# Designing a minibinder for the acetone carboxylase gamma subunit

The target is the bacterial acetone carboxylase gamma subunit: MAYTRSKIVDLVDGKIDPDTLHQMLSTPKDPERFVTYVEILQERMPWDDKIILPLGPKLFIVQQKVSKKWTVRCECGHDFCDWKDNWKLSARVHVRDTPQKMEEIYPRLMAPTPSWQVIREYFCPECGTLHDVEAPTPWYPVIHDFSPDIEGFYQEWLGLPVPERADA

The starting minibinder: GFKFISKFKFFATVYRDDDDDDDGDPKLINSFNHSAPVESGASLKEKYEIARKIVLENMKYNGVEYDDNIIIIIIILYEDDFFSLLF

The predicted pose of the binder on its target:
């Protein structure tokens, strides 16, 4: 289903009405929605490197304008790592692994038991934006949330040329 | 298509049903949330099996032995990311 640019702006701004949001989530995907969404985001960035794919709140895969390398980037302009790598390994991490740390964000009776579950908070090391919170067991490795097939996405779903990427 | 690795969330509860207690009243050992990586398009059964493996390992880590008195309940949660709006 095609949506107006104005509706996509509302989506980006968090102003979209609940009925329209539900419709967007429950109806078939639309390549034009992706293109419009990325165009709106691109206009708002403080940098002009091309957004390849949004990864989450204020987090992107971008093509560096000169080098043509693809990196994971915070909205502030900080590059975490190569696009294939797990950006969380380059993030500033705060681990909540004691009852005292849990109680900073949970009521006492709602706080998880640290030996069963910890909280890992991942921040941009430059601007301090919180990009992800994991609630894993203490022994579970850092989760790589999303490993996209960007070539297939562009060629097969969008029907667009894959943006240039510098090869080794 | 385009295949990718994503994550799913689950909520797990572990009970012990001791025959020495009143029947039908299992004792809560603990409950927790977790995320795990999974290939796009994974079935509910595949997600459950990944989740159950994590629960059993967490029991082991916490000194809870699996036996006939253990009840594990796993609820697979919907993925709630903005990718659902785009893909």
């Amino acid at each position: 289903m095609a949506y107006t640019r104005s509706k996509i702006v509302d989506l980006v701004d968090g102003k979209i009405d609940p009925d329209t949001l539900h419709q967007m989530l429950s109806t078939p995907k639309d390549p034009e929605r992706f293109v419009t969404y990325v165009e709106i985001l691109q206009e708002r960035m403080p940098w002009d490197d091309k957004i390849i794919l949004p990864l989450g709140p204020k987090l992107f895969i971008v093509q560096q304008k000169v080098s043509k390398k693809w990196t994971v980037r915070c909205e502030c302009g900080h590059d975490f790592c190569d696009w294939k790598d797990n950006w969380k390994l380059s993030a500033r991490v705060h681990v909540r692994d004691t009852p005292q740390k849990m109680e900073e964000i949970y009521p006492r009776l709602m706080a998880p038991t640290p030996s069963w579950q910890v909280i890992r908070e991942y921040f941009c090391p430059e601007c301090g934006t919180l990009h992800d919170v994991e609630a894993p067991t203490p022994w579970y490795p850092v989760i790589h949330d999303f490993s996209p097939d960007i070539e297939g996405f562009y060629q097969e779903w969008l029907g667009l040329p894959v943006p240039e990427r510098a090869d080794a | 298509g385009f295949k990718f690795i994503s994550k799913f969330k689950f909520f797990a509860t572990v009970y012990r049903d001791d025959d020495d207690d009143d029947d039908g009243d299992p004792k809560l050992i603990n409950s927790f949330n977790h995320s795990a990586p999974v290939e796009s398009g994974a079935s509910l059964k595949e997600k459950y099996e990944i989740a159950r493996k994590i629960v059993l390992e967490n029991m082991k880590y916490n000194g809870v032995e699996y036996d006939d008195n253990i009840i594990i309940i796993i609820i697979i949660l919907y993925e709630d990311d903005f990718f659902s709006l785009l893909f």

Every structure and effect on binding here is a computational prediction, not a measurement.

## 1. I54T

The binder's helical Ile54 rests against the target's Trp139 and Tyr140. Would I54T be worth keeping?

No, predicted binding declines. Threonine only grazes those rings, probably because it is too short and polar to cover them.

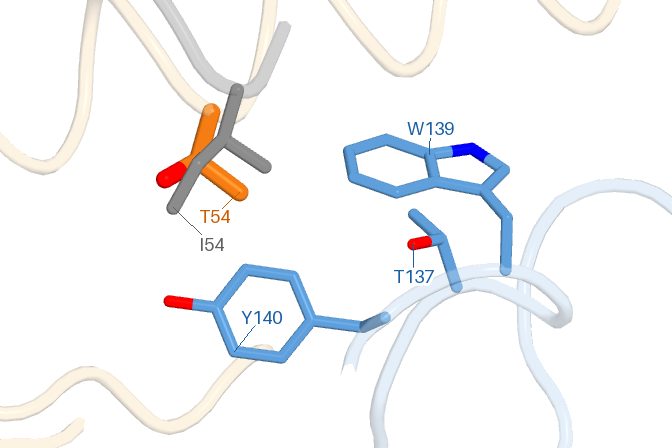
I54T near target Thr137, Trp139 and Tyr140, with the old side chain gray, the new one orange and target residues blue. These views use one predicted model apiece and draw its polar contacts as dashes; some don't hold up in repeat predictions, and the text doesn't count them.

## 2. F2W/E57L/N58Q

Binder Phe2 contacts target Phe153 and Trp157, while binder Glu57 leans on target Trp139. Next along the helix, Asn58 hydrogen-bonds to the target's Trp139 and Trp116 backbone. How does binding shift with F2W/E57L/N58Q?

The prediction shifts sharply downward, with no reliable pose. Lengthening Asn58 may disrupt its hydrogen bonds, but any of the replacements could be responsible.

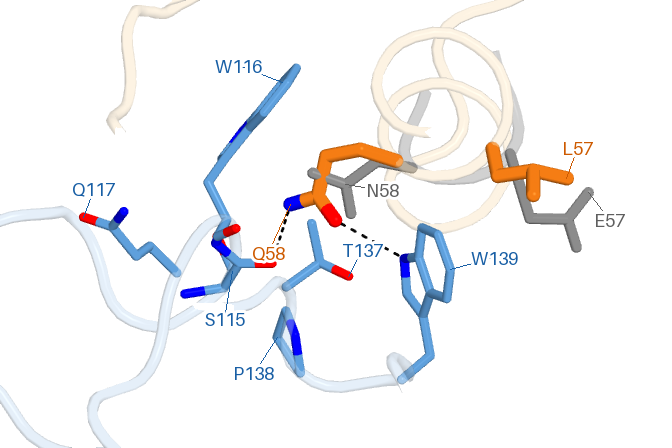
N58Q and E57L near target Trp116, Thr137 and Trp139.

## 3. K7R/N33S/N58Q

On the binder's strands, Lys7 forms salt bridges with target Asp132 and Asp145, and Asn33 makes a backbone hydrogen bond to target Gln117. Binder Asn58 bridges the target's Trp116 and Trp139. How does K7R/N33S/N58Q alter the interaction?

The modelled interaction is diminished, and the binder's placement is uncertain. Sharing N58Q with the previous design casts suspicion on glutamine without isolating its effect.

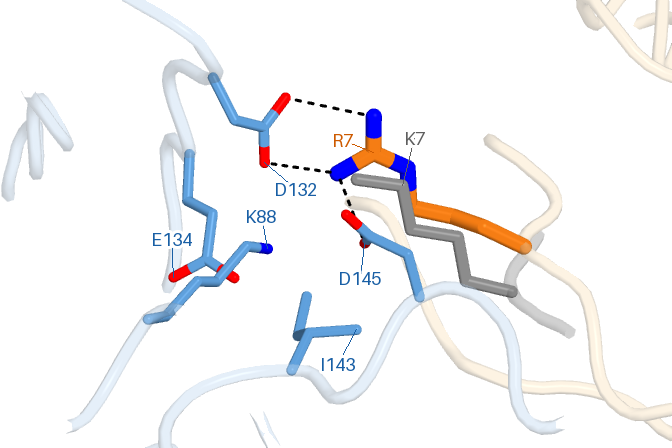
K7R near target Lys88, Asp132 and Asp145.

## 4. N30E/S35T/S84K/L86F

Binder Asn30 hydrogen-bonds to target Thr113, and Ser35 skims target Tyr140 and Ile143. In the binder's last helix, Ser84 grazes target Leu25 and Leu86 meets target Phe34 and Tyr37. Would N30E/S35T/S84K/L86F be a step backward?

No, it is a predicted step forward and becomes the incumbent. Glu30 adds a hydrogen bond to the target's Thr113 backbone, while Thr35 pairs backbones with target Ala135 and contacts Ile143. Lys84 makes a backbone hydrogen bond to target Lys29, and Phe86 keeps leucine's aromatic partners. The added hydrogen bonds plausibly help, though no replacement earns the credit alone.

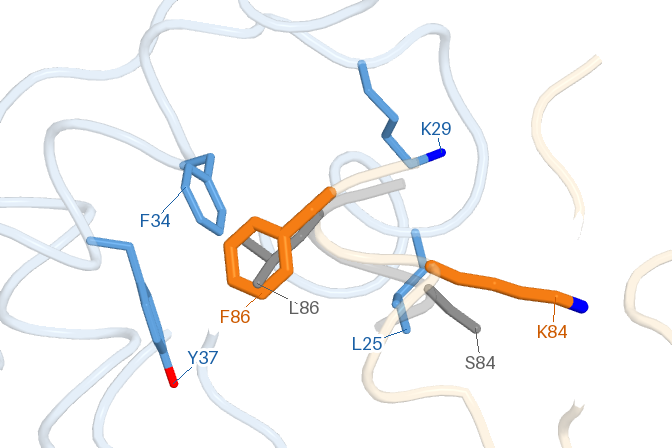
L86F and S84K near target Leu25, Lys29, Phe34 and Tyr37.

## 5. N62D/K84P/F86M

Binder Asn62 hydrogen-bonds to target Ser115, Lys84 bonds through backbone to target Lys29, and Phe86 sits against target Phe34 and Tyr37. How does N62D/K84P/F86M change affinity?

It probably lowers it greatly, and no dependable pose emerges. Aspartate loses asparagine's side-chain hydrogen-bond donor, proline can distort a helix, and methionine gives up a ring. Any of these might contribute.

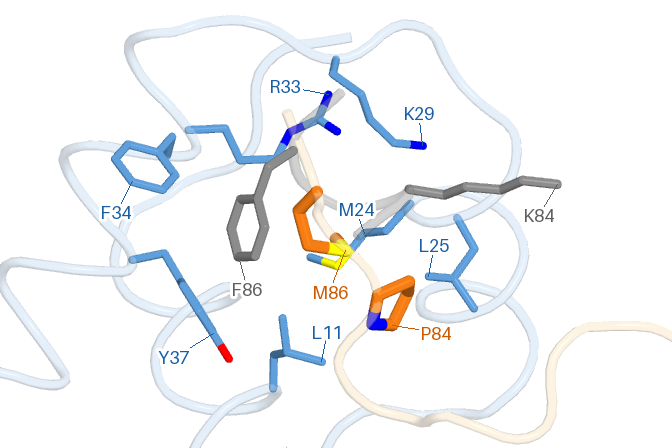
F86M and K84P near target Lys29, Phe34 and Tyr37.

## 6. S6T

Ser6, on the binder's first strand, only brushes target Asp145. Does S6T give better affinity than the incumbent has?

No, predicted affinity is about equal, so the incumbent stays. Threonine is just as peripheral, apparently leaving its extra methyl little to do.

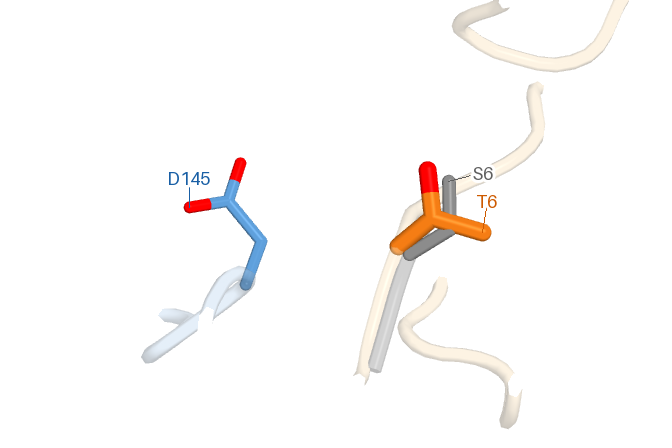
S6T beside target Asp145.

## 7. F32W/H34L/N62V

Binder Phe32 lies against target Trp116. Binder His34 contacts target Pro136 and Tyr140 and hydrogen-bonds to the Thr137 backbone, while binder Asn62 bonds to target Ser115. Would F32W/H34L/N62V be worth adopting?

No, predicted binding falls steeply, without a trustworthy pose. Leucine and valine side chains cannot hydrogen-bond, and tryptophan may crowd the site, but these possibilities remain entangled.

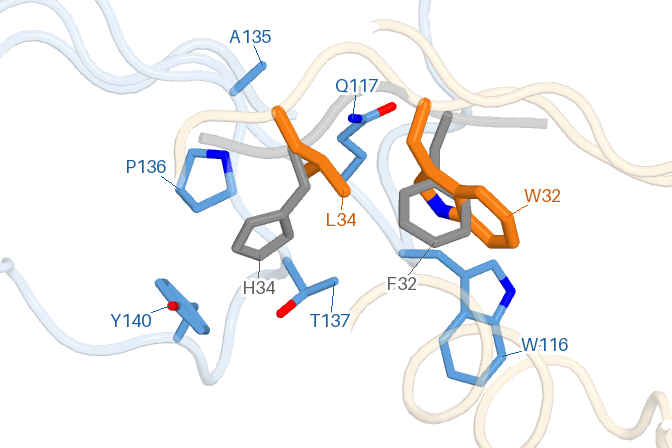
H34L and F32W near target Trp116, Pro136, Thr137 and Tyr140.

## 8. N33L/P37K/V64A

Binder Asn33 now hydrogen-bonds to target Tyr106 as well as Gln117. The binder's Pro37 touches target Tyr140 and Ile143, and its Val64 touches target Trp116. How does binding shift with N33L/P37K/V64A?

The prediction hardly moves, and the incumbent stands. Leu33 trades the bond to target Tyr106 for contact with Ala135, Lys37 makes a backbone hydrogen bond to target Tyr140, and Ala64 still reaches target Trp116. Gains and losses may cancel.

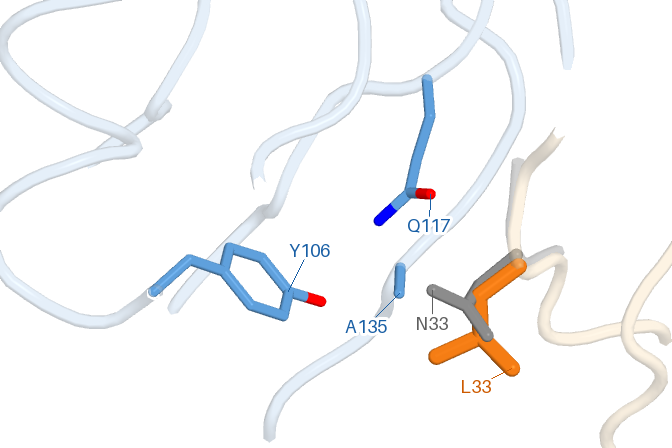
N33L near target Tyr106, Gln117 and Ala135.

## 9. F4L/V14T/E57V

Binder Phe4 now skims target Ser147 and Pro148, Val14 grazes target Trp116, and Glu57 rests on target Trp139. What does F4L/V14T/E57V do to the interaction?

It weakens it in the prediction. Leu4 contacts target Phe146 and the other replacements keep their partners, so the contacts do not explain the decline.

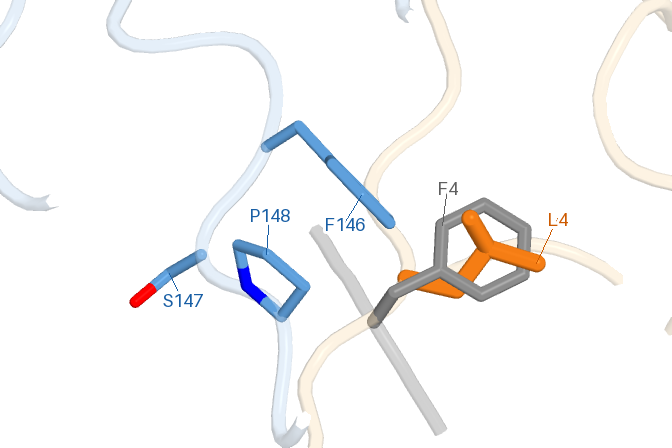
F4L near target Phe146, Ser147 and Pro148.

## 10. N33Q/D81E/F83G

Binder Asn33 bonds to target Tyr106 and Gln117. Near the binder's end, Asp81 barely reaches target Leu25 and Phe83 contacts target Leu55. Would N33Q/D81E/F83G set the binder back?

No, predicted binding advances, making this the incumbent. Gln33 keeps the backhold on target Gln117 through a backbone hydrogen bond, the longer Glu81 settles against target Leu25, and Gly83 gives up the Leu55 contact. Binder Phe87 also gains target Pro148. Removing a ring may let this end reseat, though the replacements cannot be separated.

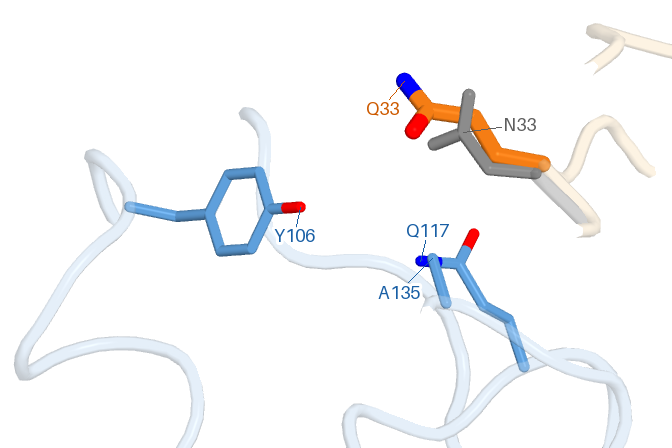
N33Q near target Tyr106, Gln117 and Ala135.

## 11. F4Y

Phe4, in the binder's opening loop, now lies against target Phe146 and Pro148. How does F4Y change affinity?

Computed affinity is essentially unchanged, and the replacement is not kept. Tyrosine holds the same partners, as its similar ring would suggest. A new backbone hydrogen bond between binder Phe86 and target Trp157 brings no evident benefit.

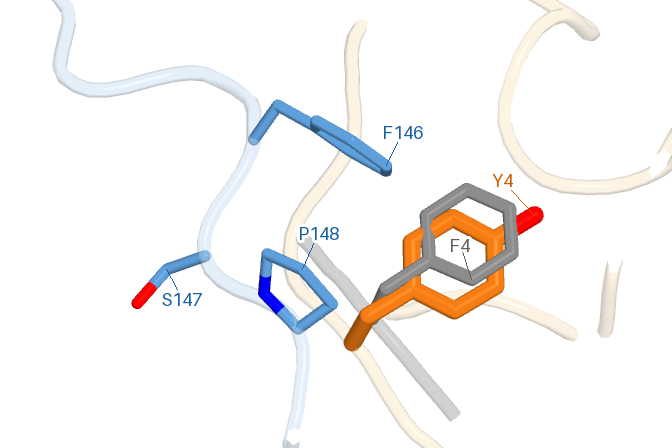
F4Y near target Phe146, Ser147 and Pro148.

## 12. P37V/N58S/F87V

Binder Pro37 contacts target Tyr140 and Ile143, Asn58 hydrogen-bonds to target Trp116 and Trp139, and the terminal Phe87 meets target Phe146, Pro148 and Phe153. Does P37V/N58S/F87V beat the incumbent's affinity?

No, predicted affinity is far poorer. Val37 makes only glancing contact, Ser58 loses asparagine's hydrogen bonds, and Val87 leaves the aromatic patch for target Leu11. Loosening several anchors together probably explains the size of the drop.

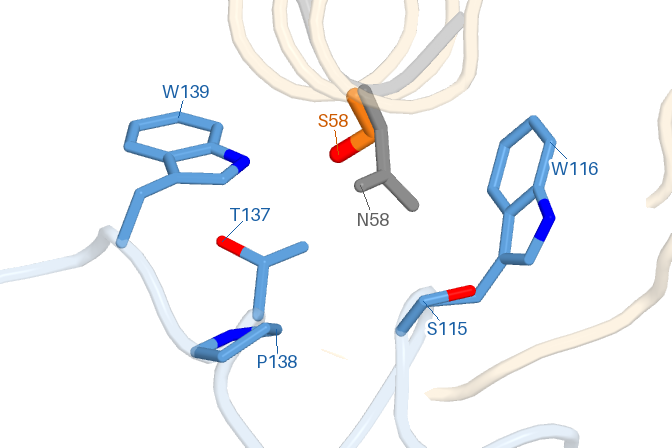
N58S near target Trp116, Thr137 and Trp139.

## 13. S6T/F11R/M59V

Binder Ser6 brushes target Asp145, Phe11 has no consistent target partner, and Met59 contacts target Trp116. Would S6T/F11R/M59V be worth keeping?

Yes, predicted binding improves, and this becomes the incumbent. Thr6 also grazes target Phe146, Arg11 finds no steady partner, and Val59 stays on target Trp116. These contacts offer little explanation. S6T was neutral earlier, which hints at the other replacements or the combination.

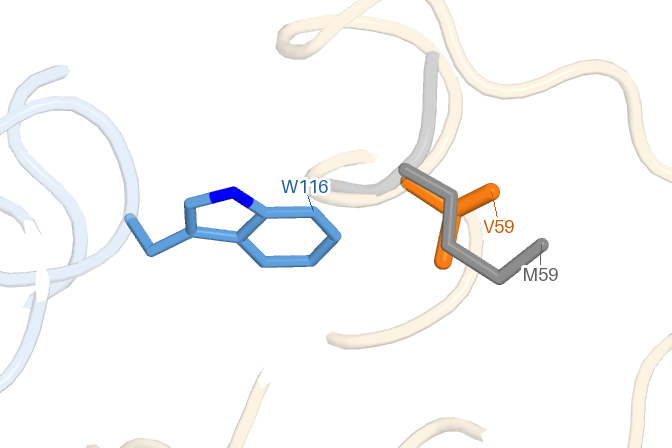
M59V beside target Trp116.

## 14. F4Y

In this incumbent, binder Phe4 still rests on target Phe146 and Pro148. How does binding shift with F4Y now?

The prediction shifts upward, and Tyr4 is carried forward. Its partners are unchanged, leaving the gain unexplained. Since the same replacement was neutral in design 11, the benefit may depend on the surrounding sequence or reflect variation between predictions.

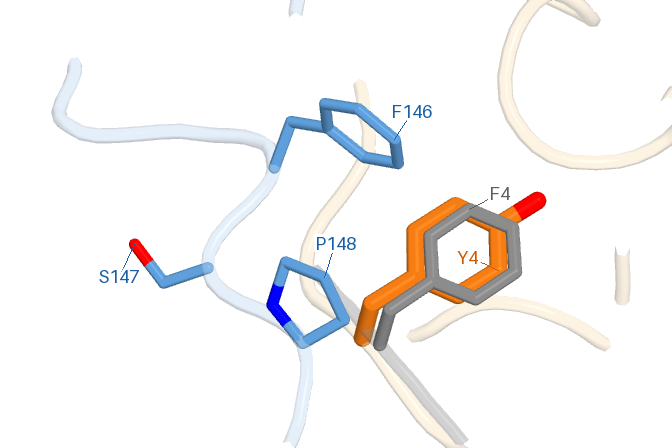
F4Y beside target Phe146 and Pro148.

## 15. F87V

Binder Phe87 sits against target Phe146, Pro148 and Phe153. How does F87V alone alter the interaction?

The modelled interaction is diminished, so the incumbent stays. Val87 moves to target Leu11 and Leu25 and makes a backbone hydrogen bond to Arg33. Farther away, binder His34 and Thr35 lose their backbone pairing with target Ala135. Valine seems too small to hold the aromatic patch, consistent with design 12.

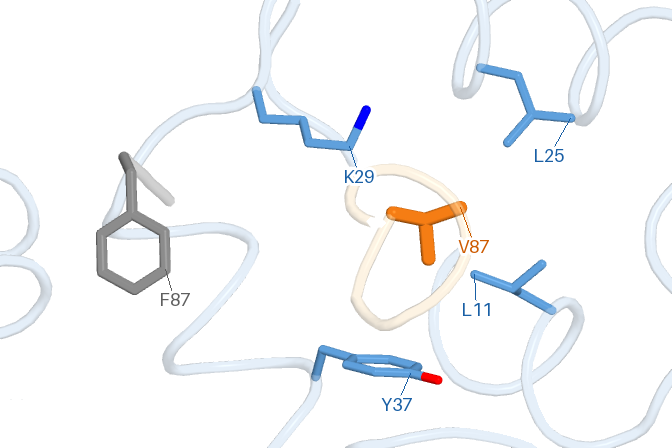
F87V near target Leu11, Leu25, Lys29 and Tyr37, with the old binder laid onto the new pose.

## What this target wants

Design 14 is the best overall, with a confidently modelled interface and far better predicted binding than the start: GFKYITKFKFRATVYRDDDDDDDGDPKLIESFQHTAPVESGASLKEKYEIARKIVLENVKYNGVEYDDNIIIIIIILYEDEFGKLFF

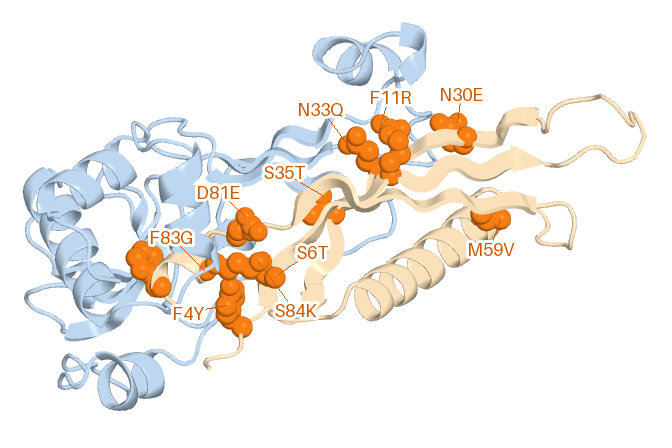
The final complex, with the target pale blue, the binder pale orange and side chains that differ from the start as orange spheres.

The predictions favor covering the target's aromatic patches with hydrophobic side chains. Binder Ile29, Phe32, Val59 and Val64 surround target Trp116, while binder Ile54 and Tyr61 cover target Trp139. Binder rings at 2, 4, 82 and 87 gather around target Phe146 and Phe153, and binder Phe86 meets target Phe34 and Tyr37.

They also favor well-placed polar groups: binder Asn58 bonding to target Trp116 and Trp139, Asn62 to target Ser115, Glu30 to target Thr113, and Lys7 pairing with target Asp132 and Asp145. Binder His34 and Thr35 fasten their strand to the target's Ala135 backbone.

The clearest things to avoid are a small polar residue at binder position 54 and a small replacement for the ring at 87. Every design that replaces binder His34, Asn58 or Asn62 also fares worse, though always alongside other changes. Binder positions 6 and 33 appear more forgiving.